# Side-chain changes in a nanobody against holo-[acyl-carrier-protein] synthase

The target is holo-[acyl-carrier-protein] synthase from *Leptospira biflexa* serovar Patoc.

Target sequence: MLSVGNDIVENERIRELLQKHGDRFLKRVFTDDEVEYCHKHKDPVPFLAGRFACKEAVIKALNLEPGQVADMREIELAGTNFGKKTLVIHGKTEKFFREKGFTGSSVSISHADHYSTAVVVFFKEPK

Starting nanobody, numbered sequentially: EVQLVESGGGVVQPGGSLRLSCAASGFTFKYSTLYWYRQAAGIERELIASINSVDITNYVDSVKGRFTISRDNSENTMYLQMNSLRAEDTGLYYCTALAEWFTDERFIYAKYWGQGTLVTVSS

Structure prediction before any mutation:
Amino acid sequence: MLSVGNDIVENERIRELLQKHGDRFLKRVFTDDEVEYCHKHKDPVPFLAGRFACKEAVIKALNLEPGQVADMREIELAGTNFGKKTLVIHGKTEKFFREKGFTGSSVSISHADHYSTAVVVFFKEPK
Amino acid sequence: EVQLVESGGGVVQPGGSLRLSCAASGFTFKYSTLYWYRQAAGIERELIASINSVDITNYVDSVKGRFTISRDNSENTMYLQMNSLRAEDTGLYYCTALAEWFTDERFIYAKYWGQGTLVTVSS
């Protein structure tokens, strides 16, 4: 059993959100660790956009039912910036993930000058 | 209040065309991912097409090449152009949106559904 989500995000959309809302945007979308990692870079926006795309891809892969709500902070991309990335899902969103029968996930992120994209696969591991 | 109102359904002969519309309000349309689902009698709803906020589209194989999803952000409206209609395309067609909300405490997503518009393909 597999579910796939993907997303593409304009980096400039993230820059506009950051300009308009500042720390409020960051605190509502990203964990403190995610913000700290992205701001190690001269321009944090592409890295924030990649994580935003990842969170959106997760939400798409969950295939929400009417009445369900997914919180962006409950979806965290942990790990280094060199390809060993671990998706961590918390709270109510983790409950949705387990209730749909999934036991594992895999994620890949790519950045370009103007866009960032993410692909997420959810799966049930064979016993 | 979120509203998704489908229109454009009707009765057509095989090989005919219809254009469905979905008028949306109550959320930030331009950032939403939008979907068309259909439901034939006695079976589960089927996702048939999607369009994201940057106009990237996806289709199920059974409609690929015959159906075209599009959006007009200035009118807050999504469309489904259906060509070369077949009897198996008969069903209730639903507009849905994965809408984002930036609240005082959270940045969240919720999925909303319209009431549907009926398409009947019969000879």

All structures and binding effects here are computed and would need experimental confirmation.

## V54H

The first candidate places histidine at binder V54, a CDR2 residue resting against target E10. If V54H is applied, predicted binding falls sharply. No reliable complex emerges, perhaps because the ring is too large for the site.

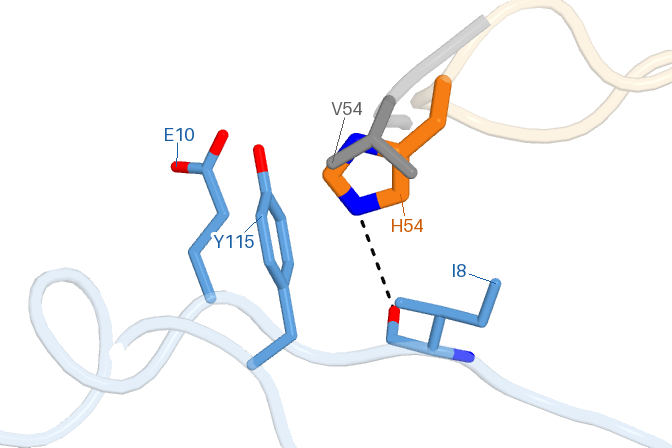
V54H near target I8, E10 and Y115, with the old side chain gray, the new one orange and target residues blue. Here and below, any dashes link polar atoms that lie close in one sampled model; the discussion ignores those that don't recur across predictions.

## V54W

Tryptophan replaces the same valine beside target E10. The mutant is expected to bind far less avidly than the parent sequence. Its placement is uncertain, again suggesting limited room.

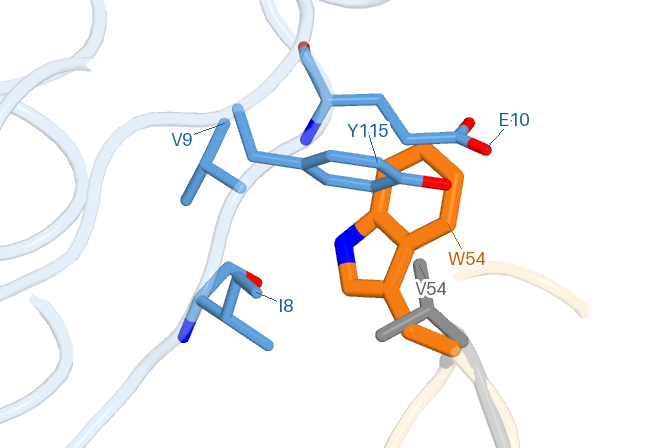
V54W laid onto the parent's pose, beside target I8, V9, E10 and Y115.

## Y35N and Y109I

Binder Y35 in CDR1 grazes target K60. Y109 in CDR3 lies against target E56, I59 and M72, hydrogen-bonds to E56 and pairs its backbone with that of A70. With Y35N and Y109I in place, predicted engagement is worse than the parent's.

N35 has no stable contact, while I109 keeps all but the E56 interactions. Elsewhere, CDR3 loses contacts with target R24 as the binder gains others with R28 and P66. Losing the bond to E56 may contribute, but neither change is isolated.

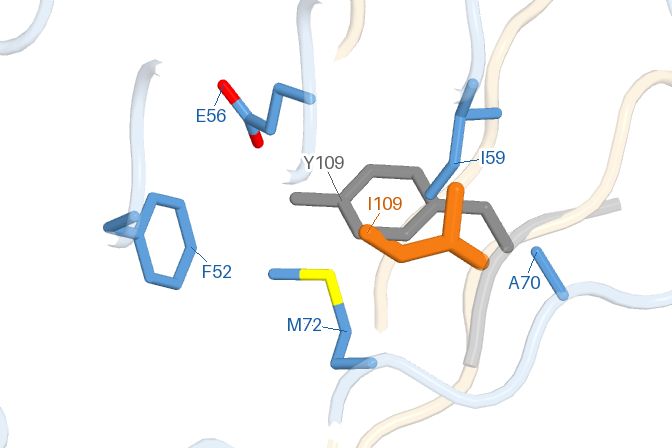
Y109I among target F52, E56, I59, A70 and M72.

## Y35D and I108N

This candidate alters binder Y35, near target K60, and CDR3 residue I108, which covers target V69, A70 and D71. There is reason to expect that Y35D with I108N makes binding much weaker. No dependable pose results. Asparagine may suit that partly nonpolar loop poorly, although the added charge could also be responsible.

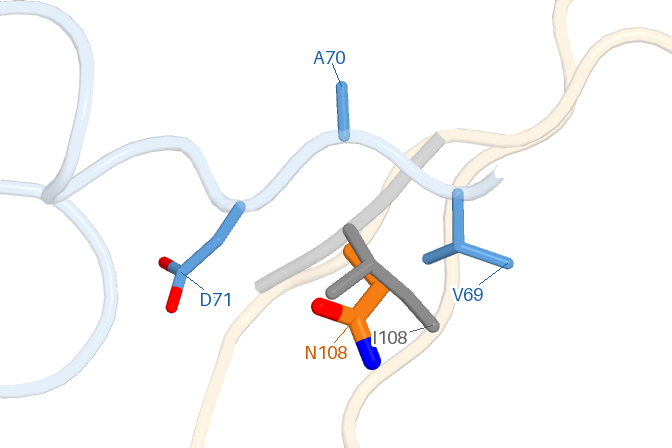
I108N beside target V69, A70 and D71.

## F107P

Binder F107 in CDR3 nestles among target F25, R28, V29, F52 and M72, sharing a backbone hydrogen bond with M72. If proline replaces it, computed binding drops steeply. The complex is unresolved, plausibly because proline lacks both the aromatic ring and a backbone hydrogen-bond donor.

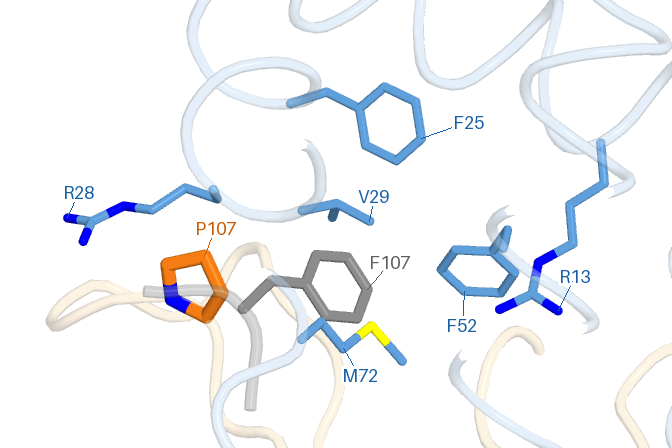
F107P with target F25, R28, V29, F52 and M72.

## F107A

Alanine removes the binder's ring from the same pocket while retaining the backbone donor. The F107A mutant is predicted to bind much less avidly than the parent sequence. It finds no convincing position, suggesting that the side chain itself matters.

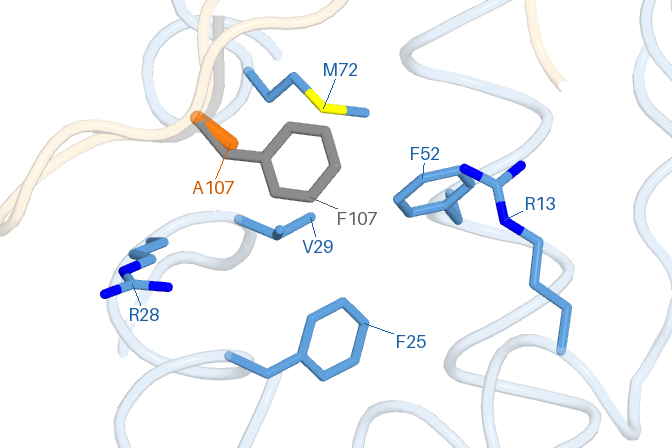
F107A in the pocket lined by target F25, V29, F52 and M72.

## F107R

Arginine puts a long, charged side chain where binder F107 meets target F25, V29 and F52. With F107R in place, modelled engagement is far worse than the parent's. No trustworthy arrangement appears; a largely hydrophobic pocket bordered by target R28 probably disfavors positive charge.

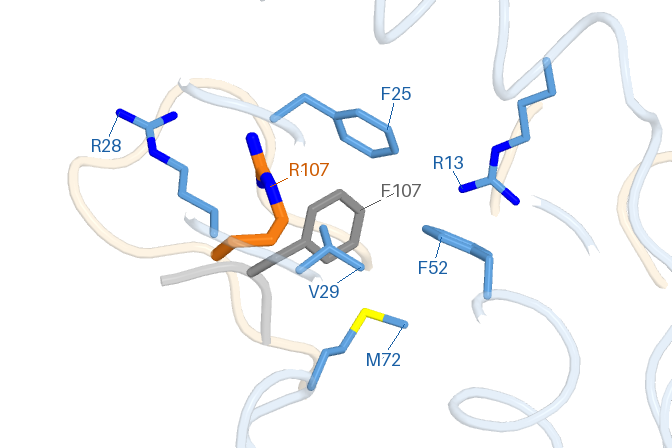
F107R surrounded by target R13, F25, R28, V29, F52 and M72.

## V54N and Y109F

Binder V54, against target E10, becomes polar, and Y109 loses the hydroxyl that bonds to target E56. The pair is expected to make binding much weaker. The binder cannot be placed reliably, and either change could account for that.

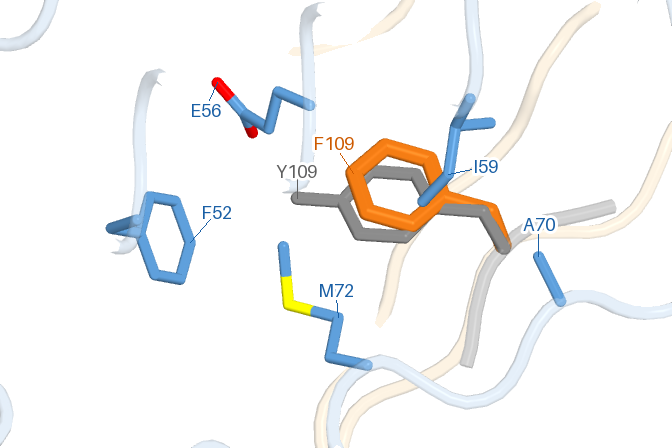
Y109F near target F52, E56, I59, A70 and M72.

## T33S

Binder T33 in CDR1 both leans on and hydrogen-bonds to target K60. If T33S is applied, predicted binding goes down. Serine keeps the hydrogen bond but loses the packing, so threonine's methyl group probably supplies useful contact. A backbone bond to target R28 also shifts from binder E105 to T103.

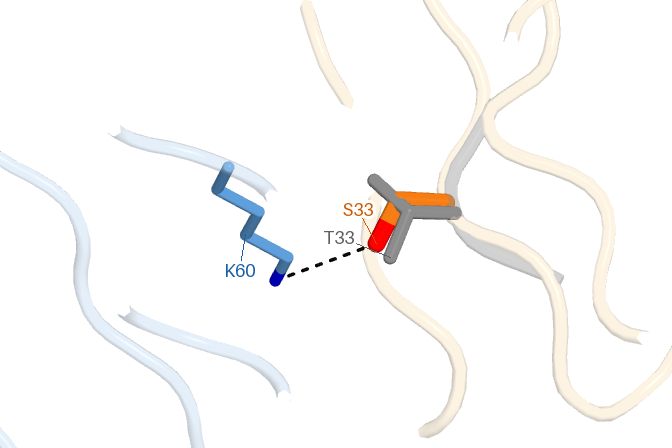
T33S beside target K60.

## T33Q and I108M

Longer side chains replace binder T33, against target K60, and I108, along target V69 to D71. The double mutant should, by prediction, bind far less avidly than the parent sequence. Its pose is undetermined. Compact, branched residues may fit better, though the two effects cannot be separated.

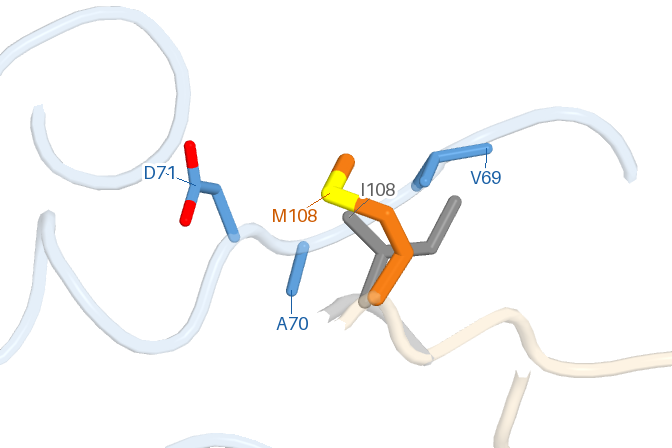
I108M alongside target V69, A70 and D71.

## Y35F and D104E

Binder Y35 lightly brushes target K60, while D104 in CDR3 forms a salt bridge with target R24 and a backbone hydrogen bond with R28. With Y35F and D104E in place, the target is predicted to be engaged about as well as by the parent.

F35 has no persistent contact, and E104 keeps only the R28 bond. New packing of binder V54 on target I8 and binder W113 on target P66 may offset the lost bridge. The starting design remains the parent sequence.

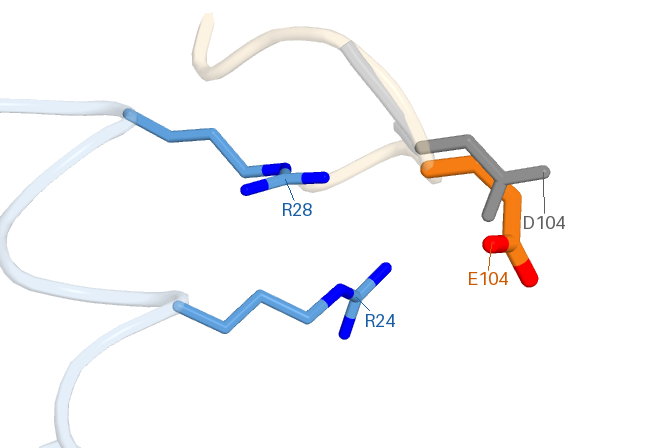
D104E with target R24 and R28.

## Y109L

Leucine replaces binder Y109, whose side chain contacts target E56, I59 and M72. There is reason to expect that Y109L makes binding far weaker. No clear binding mode survives, possibly because leucine supplies neither the flat ring nor the hydroxyl.

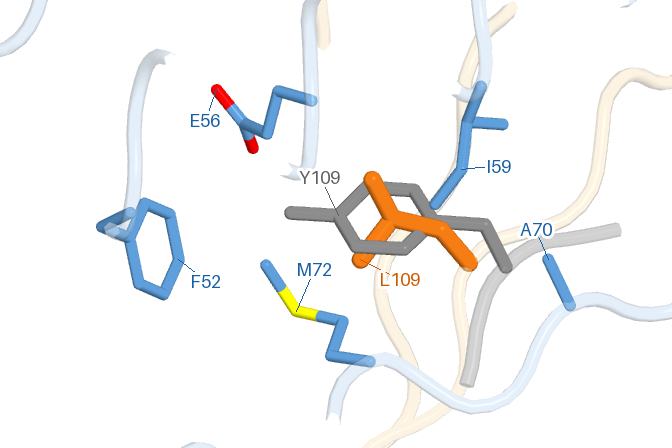
Y109L amid target F52, E56, I59, A70 and M72.

## K111I

Binder K111, late in CDR3, hydrogen-bonds to target N63. If K111I is applied, predicted binding rises greatly.

Isoleucine gives up that bond and settles against target L64, E65 and P66, while binder R106 loses its packing on target D71. Nonpolar contact along this loop probably outweighs a hydrogen bond from a flexible lysine. This candidate becomes the parent sequence.

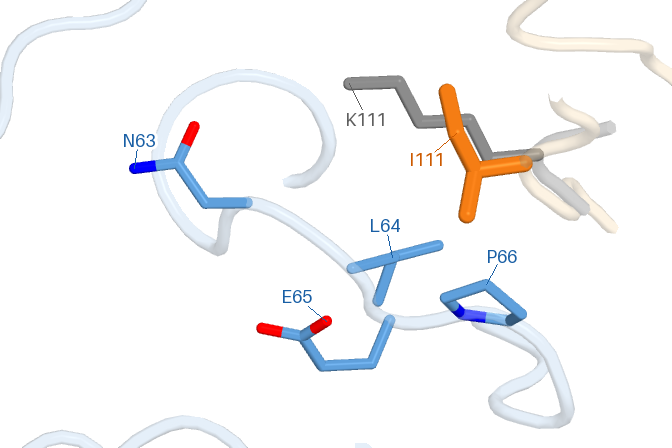
K111I along target N63, L64, E65 and P66.

## F107L

In the new parent, leucine replaces binder F107 among target F25, R28, V29, F52 and M72. The mutant is expected to bind less avidly than that parent.

L107 still meets target V29, F52 and M72 and makes backbone bonds with R28 and M72, but no longer packs against F25 or R28. Binder F102 also loses target H21 and R24, and binder R106 approaches the like-charged target R73. Leucine apparently fills the pocket only partly, and phenylalanine is retained.

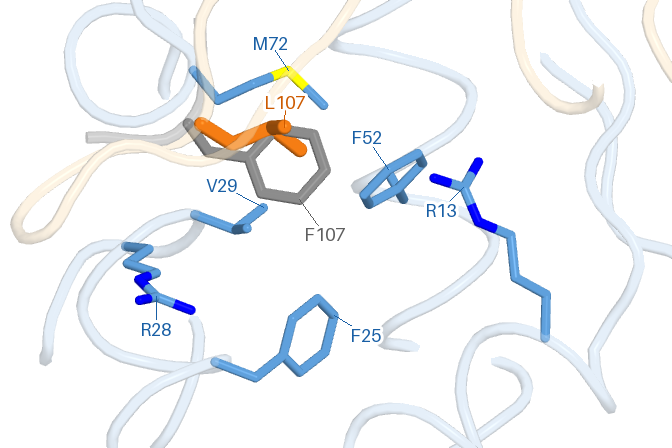
F107L within reach of target V29, F52 and M72, with F25 and R28 also drawn.

## N52L

Binder N52 in CDR2 makes only glancing contact with target I8. With N52L in place, computed engagement is far worse than the parent's. No credible pose is obtained, and the slight original contact does not explain so large a loss.

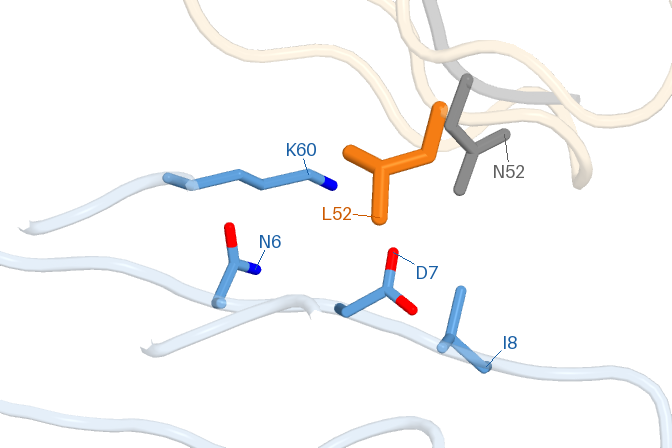
N52L near target N6, D7, I8 and K60.

## W101F

Binder W101 in CDR3 has no consistent contact with the target. There is reason to expect that W101F makes binding stronger. Phenylalanine has none either, so contacts offer no explanation, although a smaller ring might help the loop settle. W101F joins K111I in the parent sequence.

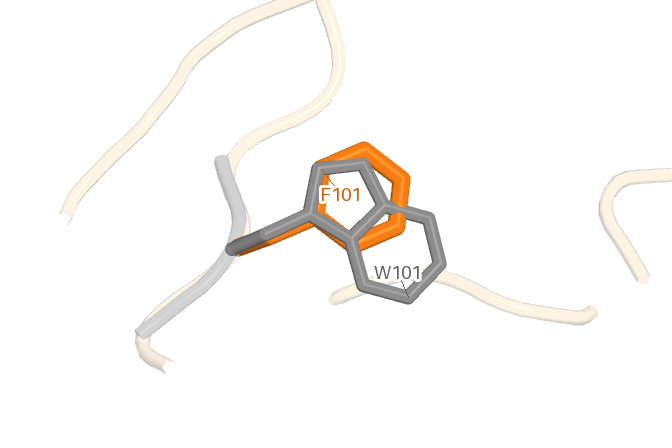
W101F, with no target residue close enough to draw.

## Y31F and S32A

In CDR1, binder Y31 rests on target R13, while S32 has no lasting target contact. If Y31F and S32A are applied, predicted binding goes up.

F31 still rests on R13, A32 gains no contact, and binder F102 loses one with target L17. Both changes remove a hydroxyl, but the contacts do not explain the gain, and neither can be credited alone. Both are carried forward.

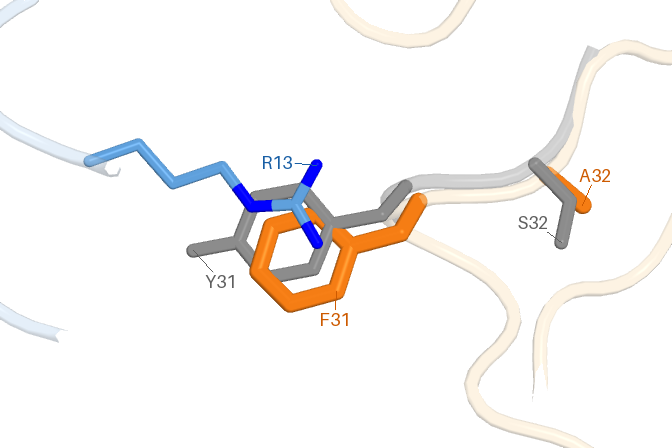
Y31F and S32A with target R13.

## The combination of Y31F, S32A, W101F and K111I

The best design carries these four changes. Its modelled interface is confident, and it is predicted to bind far better than the start.

Final sequence: EVQLVESGGGVVQPGGSLRLSCAASGFTFKFATLYWYRQAAGIERELIASINSVDITNYVDSVKGRFTISRDNSENTMYLQMNSLRAEDTGLYYCTALAEFFTDERFIYAIYWGQGTLVTVSS

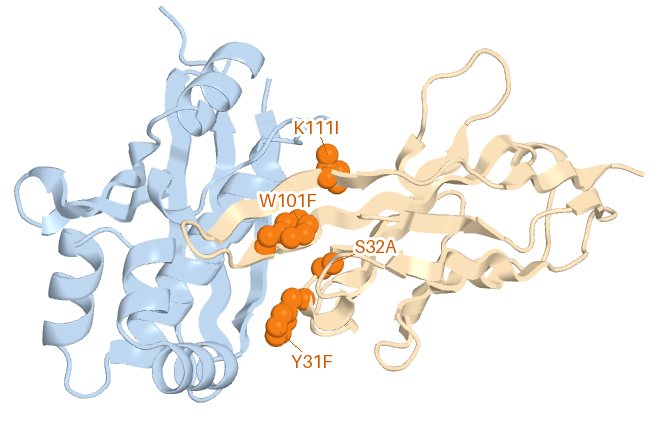
The final complex, with the target pale blue, the binder pale orange and the side chains changed from the start as orange spheres.

## What the target asks of a binder

The predictions favor an interface carried mainly by CDR3. Binder position 107 prefers phenylalanine in the pocket around target F25, V29, F52 and M72. Position 109 prefers tyrosine, which combines packing on target I59 and M72 with a hydrogen bond to E56. At 111, isoleucine against target L64 to P66 gives the largest predicted gain. Binder I108 is worth keeping, although it is varied only alongside other changes.

Around this core, the final model pairs binder E100, D104 and R106 with the oppositely charged target R13, R24 and D71, and lays binder F102 against the target helix bearing F25. None of these binder positions is tested alone, and the D104 bridge may be dispensable. The predictions also favor binder T33, N52, V54 and F101, and F31 together with A32.

They disfavor large rings at binder position 54, leucine at 52 or 109, serine at 33, and proline, alanine, arginine or leucine at 107. Hydrophobicity alone is therefore an unreliable guide, since each side chain also appears to need the shape that fits its site.